Engineering a helical minibinder against YifE

The target was YifE, a small protein of the UPF0438 family from Gammaproteobacteria.

Target sequence: MAESFTTTNRFFDNKYYPRGFSRHGDFTIKEAQLLERHGYAFNELDLGKREPVTAEEKQFVEVCRGIREPATEAERVWSKYMTRIKRPKRFHTLSGGKPQMEGVDDFVETDD

Starting binder sequence: SERAMRERLREIIERARRKFGRKLEDPEHKENADQQLRYLLEDLEKGEDIGDLIEELMAFAMRNKRIIREERARNQ

Predicted starting complex, target first:
């Protein structure tokens, strides 16, 4: 049986995630590991540089093309990654700058 | 001063570690949350930009507050 998303290349993104996928607040440790292990294959499939072979890969490509909504963990994680690198992080201030120290403690402590 | 702001942020992160360690129920969620906050402390000590660290902390908190709500709903 063929395994899905096989690759020998570790995936990284020094432009948007210079400290690694598990840092920067966007991904859990499990999600970051998935990107590191399989992101090279995801990228090749998304770009059309690699033909999908397994059913999982074919479904993944359909999600990349917008034909299907993300359903698997791989599809959700890759879709989130692509959204993040194509759109800037949401700003928390009216000036459009990075958040400031005021109110951080209250934000973290509240259950909103 | 920047040094004072970094000390303040460290205190907030350490409180977050205790809060989320207590509030999260699933062992995997506890481990993920603690490890992510430990990375945040490491980056703080390396001198990473305070604004970037705050943004990361706030995203962390939003995600884990949602996880806590989901855990409580499932334990009904």
């Amino acid at each position: 049986m063929a395994e899905s998303f096989t690759t020998t290349n570790r995936f990284f993104d020094n432009k948007y995630y210079p400290r690694g996928f598990s840092r920067h607040g966007d991904f859990t440790i499990k999600e970051a590991q998935l990107l590191e292990r399989h992101g090279y294959a995801f990228n090749e499939l998304d770009l059309g540089k690699r033909e999908p072979v397994t059913a999982e890969e074919k479904q993944f490509v359909e999600v990349c093309r917008g034909i299907r909504e993300p359903a698997t963990e791989a599809e959700r994680v890759w879709s989130k990654y692509m959204t993040r690198i194509k759109r800037p992080k949401r700003f928390h201030t009216l000036s459009g700058g990075k958040p400031q120290m005021e109110g951080v403690d209250d934000f973290v402590e509240t259950d909103d | 001063s920047e040094r004072a702001m970094r000390e303040r942020l460290r205190e907030i992160i350490e409180r977050a570690r205790r809060k989320f360690g207590r509030k999260l129920e699933d062992p995997e969620h506890k481990e993920n949350a603690d490890q992510q906050l430990r990375y945040l402390l490491e980056d703080l000590e390396k001198g990473e930009d305070i604004g970037d660290l705050i943004e990361e902390l706030m995203a962390f908190a939003m995600r884990n507050k949602r996880i806590i709500r989901e855990e409580r709903a499932r334990n009904q």

The site brought together several parts of the target: a loop spanning R19 to T28, the adjoining helical residues I29 and K30, the basic helical residues K80 and R84, a loop around F91, and the stretch from P99 to the acidic C-terminus.

The binder was a 76-residue protein with three helices, and its starting form could not be placed reliably on the target. Each variant was compared with the reference, meaning the best design up to that point. All structures and outcomes described here came from computational models, and none was tested in the laboratory.

1. A59F was predicted to be detrimental to binding, relative to the starting design. The change replaced a methyl group on binder helix 3 with a bulky aromatic side chain. Neither form had a dependable binding mode, so no particular contact could account for the decline. The starting design remained the reference.

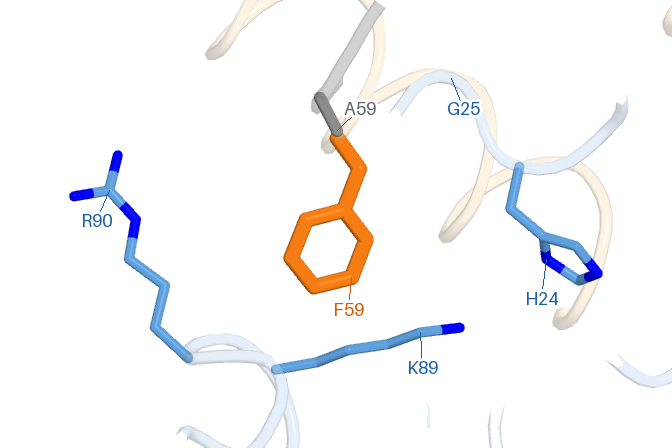
A59F with target H24, G25, K89 and R90, showing the old side chain in gray, the new one in orange and target residues in blue. Here and below, any dashes link polar atoms that lie close in one sampled model; some don't hold up in repeat predictions, and the text doesn't count them.

2. For D49Q+A61V, the computed verdict was an equivalent binder. The pair removed a negative charge from a binder loop and enlarged a hydrophobic side chain on helix 3. The binder's position on the target stayed uncertain, and the changes were not kept.

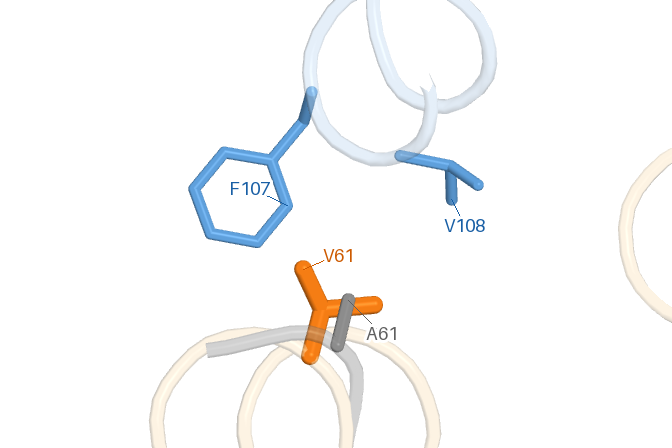
A61V with target F107 and V108.

3. When Y39E+E42Y was introduced into the reference, predicted binding weakened. An aromatic residue and an acidic one traded places, about a turn apart on binder helix 2, leaving the net charge unaltered. Their arrangement apparently mattered, but without a reliable complex the cause was unclear. Both changes were dropped.

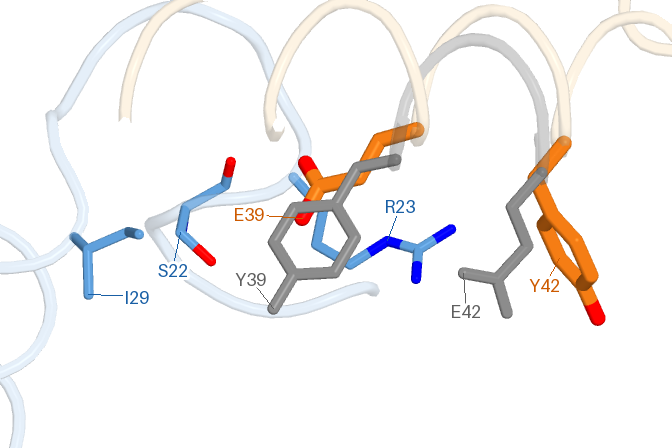
Y39E+E42Y with target S22, R23 and I29.

4. The Q36S substitution was about neutral with respect to predicted affinity. It shortened a polar side chain on binder helix 2. Whereas the reference offered no trustworthy contacts, the new serine was modelled just grazing target I29. That brought no clear advantage, and glutamine was retained.

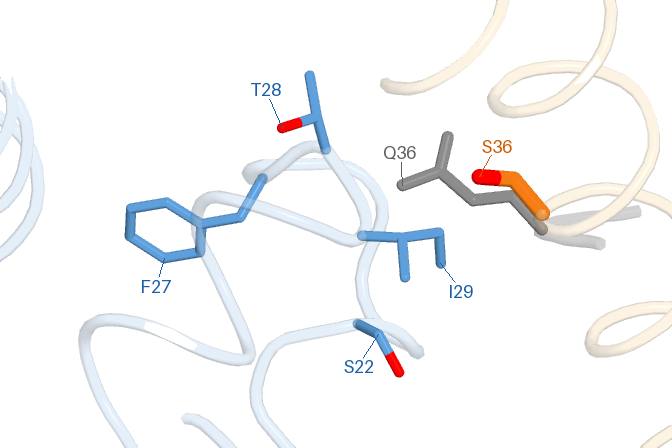
Q36S with target S22, F27, T28 and I29.

5. Introduced into the reference, A61K produced a loss in predicted binding. A long, positively charged side chain may have suited this position on binder helix 3 less well than alanine or the valine tried in variant 2. Neither design docked convincingly enough to confirm this, and the change was discarded.

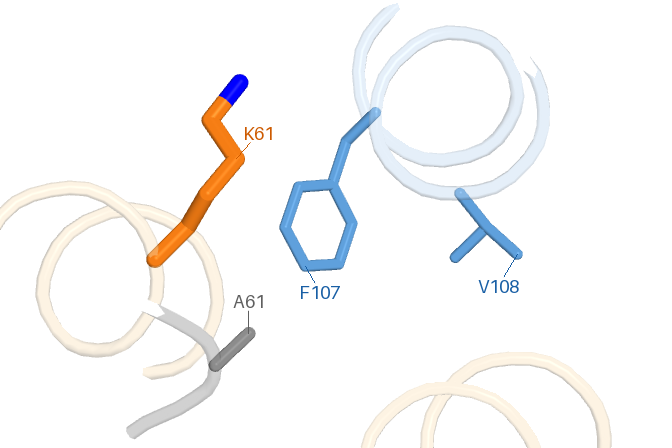
A61K with target F107 and V108.

6. K19N probably made a worse binder, according to the models. It exchanged a long, cationic side chain on binder helix 1 for a short, neutral amide. The lost charge or reach may have mattered, although no partner could be assigned to either residue at this stage. Lysine stayed.

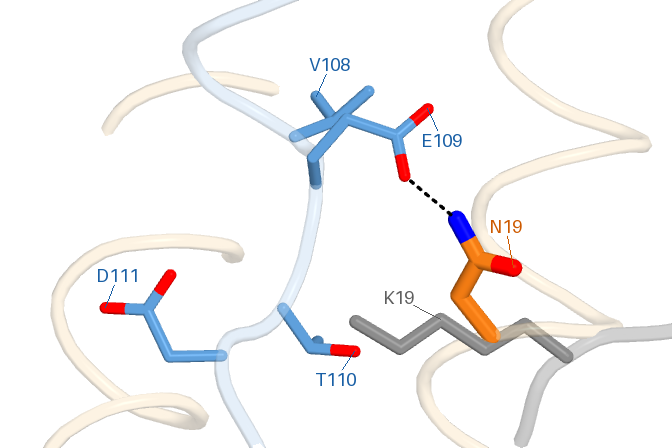
K19N with target V108, E109, T110 and D111.

7. D43E+K65D was expected to be detrimental to binding. It lengthened an acidic side chain on binder helix 2 and reversed a positive charge on helix 3. The complex was poorly defined both before and after, so contacts gave no explanation and neither change could be singled out. The reference stood.

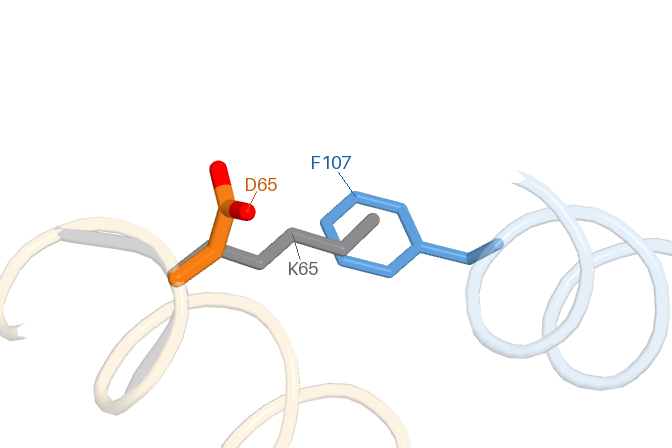
K65D with target F107, with the earlier binder superimposed on the new pose.

8. For N32D, the predicted verdict was a greatly improved binder. Previously hard to place, the binder now took up a defined position, with D32 on helix 2 resting against target T28 and hydrogen bonding to the backbone of target I29. Aspartate is about the size of asparagine, but its carboxylate is a stronger acceptor for backbone NH groups, such as those exposed at the start of a helix. This plausibly explained the gain. The variant became the reference.

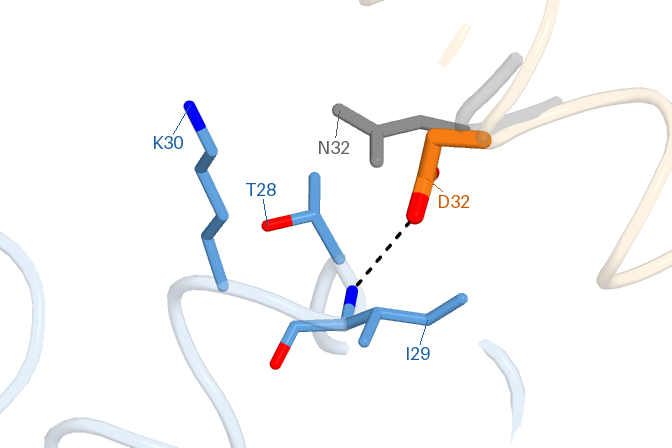
N32D with target T28, I29 and K30.

9. When R8V+E56D was introduced, predicted binding improved. On binder helix 1, valine lay against target M101 as arginine had, offering a nonpolar partner to a nonpolar residue. On helix 3, the shorter acid kept the salt bridge to target R19 and the packing against H24, gave up contact with R23, and added a hydrogen bond to H24. Elsewhere, binder Y39 met target I29 and binder E42 paired with target R23, although binder K46 also came near that like charge. Binder I54 lost contact with target Q100, and binder E55 its hydrogen bond to target H92. Neither change could be credited alone, and both were carried forward.

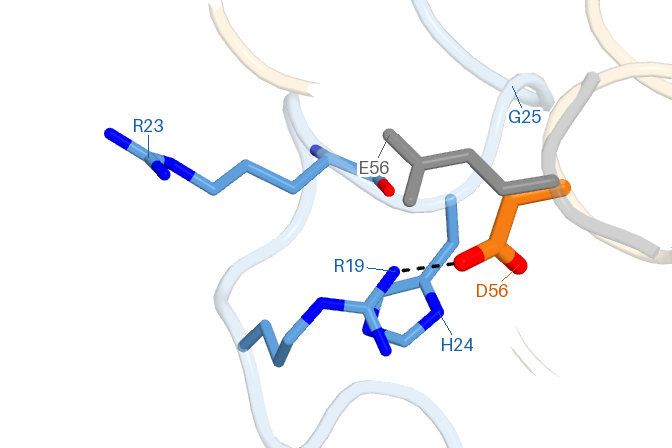
E56D with target R19, R23, H24 and G25.

10. The K19A+D52I substitutions sharply reduced predicted affinity. On binder helix 1, K19 had hydrogen bonded to the backbone of target V108, E109 and T110 and formed a salt bridge with D111. On helix 3, D52 had paired with target K98. Nonpolar side chains could supply none of these bonds, and the binder no longer had a reliable placement. The setback with K19N suggested that losing the lysine contributed, though the share due to D52I was unknown. The pair was rejected.

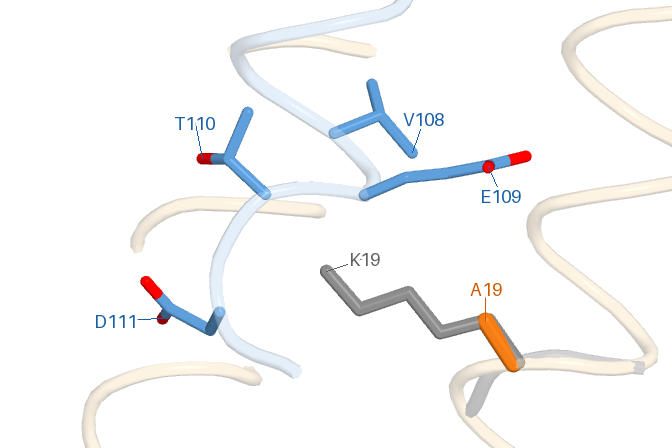
K19A with target V108, E109, T110 and D111.

11. Introduced into the reference, R63E produced a large gain in predicted binding. The arginine on binder helix 3 had hydrogen bonded to the backbone of target G25 and leaned on T28. Glutamate instead lay against target D26 and formed salt bridges with K80 and R84, so the reversal probably succeeded by complementing this basic patch. Binder D32 also gained packing with target I29 and a hydrogen bond to the K30 backbone, while binder E48 paired with target R19. Binder Q36 lost its hydrogen bond to the backbone of target F27, and binder K65 its contact with target V108. This variant became the reference.

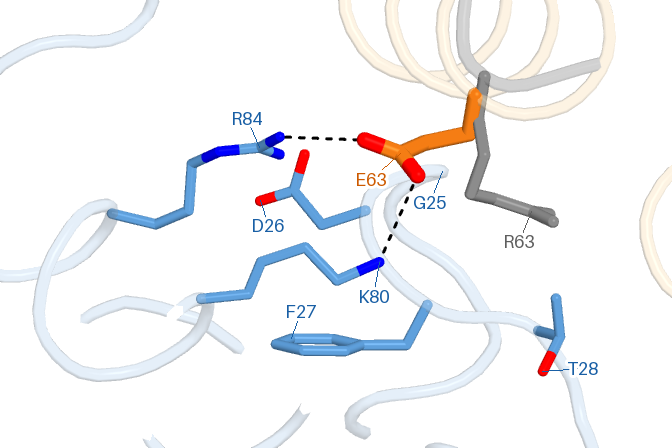
R63E with target G25, D26, F27, T28, K80 and R84.

12. For D56N, the modelled verdict was an equivalent binder. Neutralizing this residue on binder helix 3 removed its salt bridge to target R19 and its hydrogen bond to H24, but the amide still touched H24 and bonded to the R23 backbone. Binder D52, I54 and E55 gained contacts with target K98, Q100 and H92, respectively, which may have offset the losses. Aspartate was retained.

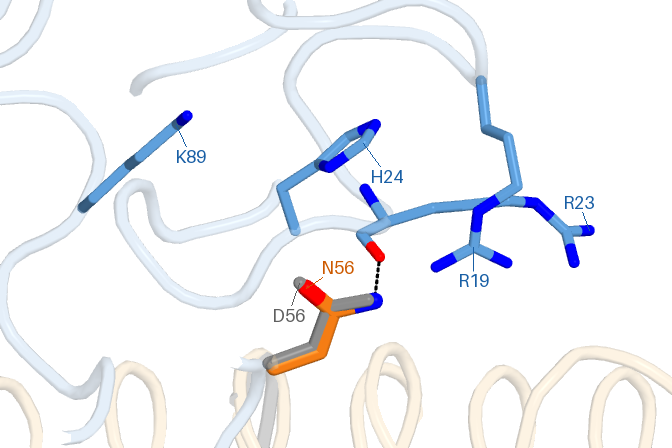
D56N with target R19, R23, H24 and K89.

13. When A61V+R66K was introduced, predicted binding was essentially unchanged. Both changes lay on binder helix 3. Valine contacted target F107 and V108 just as alanine had. R66 had sat near the like charge of target K80, whereas lysine made no persistent contact. Binder I12 also reached target V104, but these apparent advantages yielded no net benefit, and the pair was not adopted.

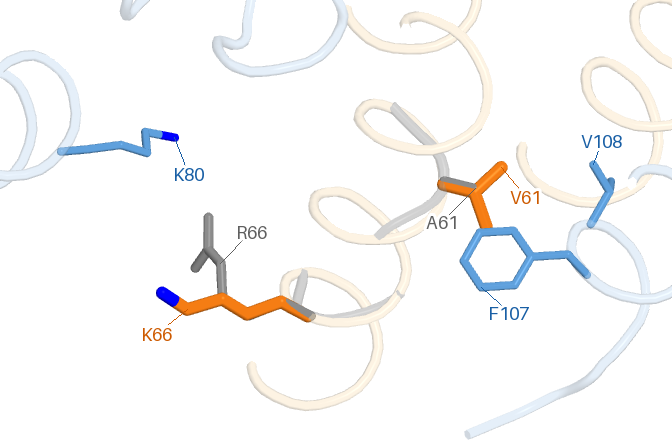
A61V+R66K with target K80, F107 and V108.

14. L9Y+E42R was predicted to make a far worse binder. Tyrosine on binder helix 1 preserved leucine's contact with target M101. On helix 2, however, arginine replaced a salt bridge to target R23 with a close approach of positive charges. Binder D32 also lost its bond to the backbone of target K30, and binder E48 its salt bridge to target R19. Repulsion was a likely cause, although a cost from the bulkier tyrosine could not be excluded. Both changes were discarded.

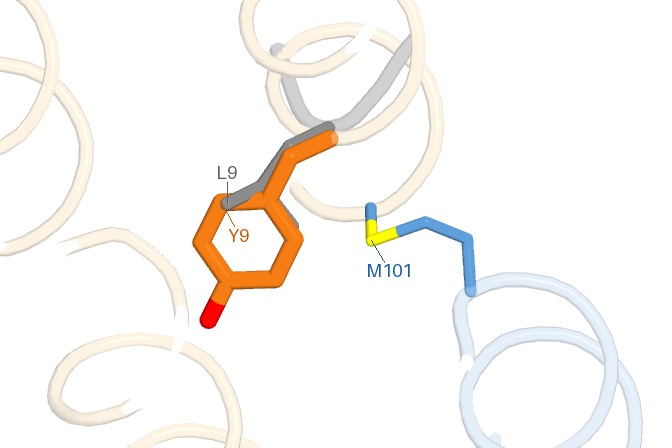
L9Y with target M101.

15. M58L was expected to be neutral for binding. Methionine on binder helix 3 had nestled against target F91, V104 and F107, and leucine kept V104 and F107 but not F91. Binder R15 gained a salt bridge to target E109, while binder A61 lost contact with target V108. The exchanges seemed to balance, and methionine stayed.

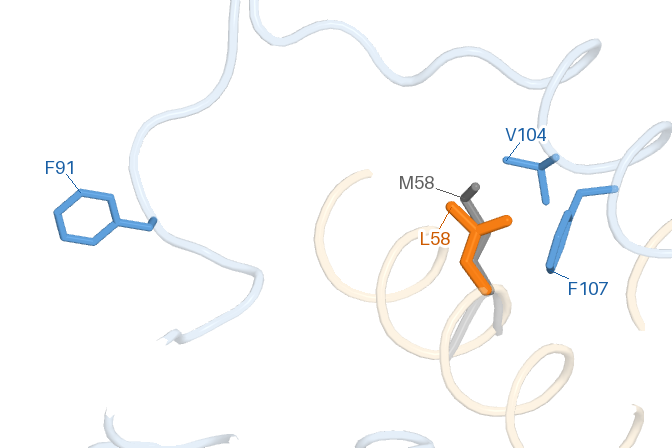
M58L with target F91, V104 and F107.

16. The M58I substitution had little effect on predicted affinity. Isoleucine maintained packing with target V104 and F107 and touched P99 in place of F91, while binder A61 again parted from target V108. Together with M58L, this suggested that the hydrophobic patch accepted similarly sized side chains of different shapes. The reference was unchanged.

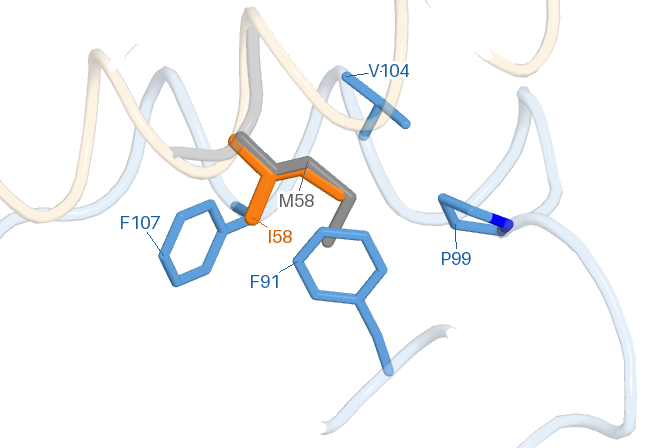
M58I with target F91, P99, V104 and F107.

The best design overall was variant 11, which carried R8V+N32D+E56D+R63E. It was predicted to bind far better than the starting design, and its interface was modelled with confidence.

Final binder sequence: SERAMREVLREIIERARRKFGRKLEDPEHKEDADQQLRYLLEDLEKGEDIGDLIEDLMAFAMENKRIIREERARNQ

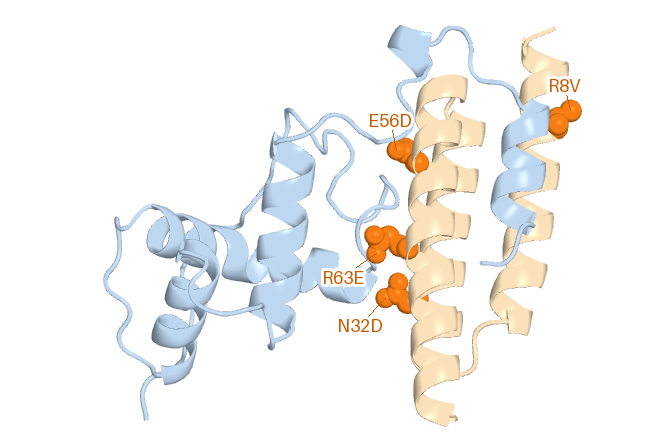
The final complex, with the target in pale blue, the binder in pale orange and the side chains that differ from the start as orange spheres.

Against this target, the predictions favored well-placed acidic side chains above all. The largest gains came from aspartate at binder position 32, meeting the backbone of target I29 and K30, and glutamate at position 63, facing target K80 and R84. Binder E42, D43, E48 and D56 complemented the basic loop bearing target R19 and R23, although asparagine served about as well at position 56. The target's acidic end called for the opposite charge, supplied by binder R15 at target D105, binder K19 and K23 at target D111, and binder R69 at target D112.

Nonpolar packing completed the modelled interface. Binder M5, V8, L9, I12 and I54 gathered around target M101, while binder L57, M58, A61 and M62 covered the surface formed by target V104, F107 and V108. Leucine or isoleucine at position 58 was tolerated without benefit, as was valine at 61 in the pairs tested. The predictions argued against phenylalanine at 59 and lysine at 61, at least in the starting design, and against removing K19. Less directly, since the evidence came from a paired change, they also disfavored a positive charge facing target R23.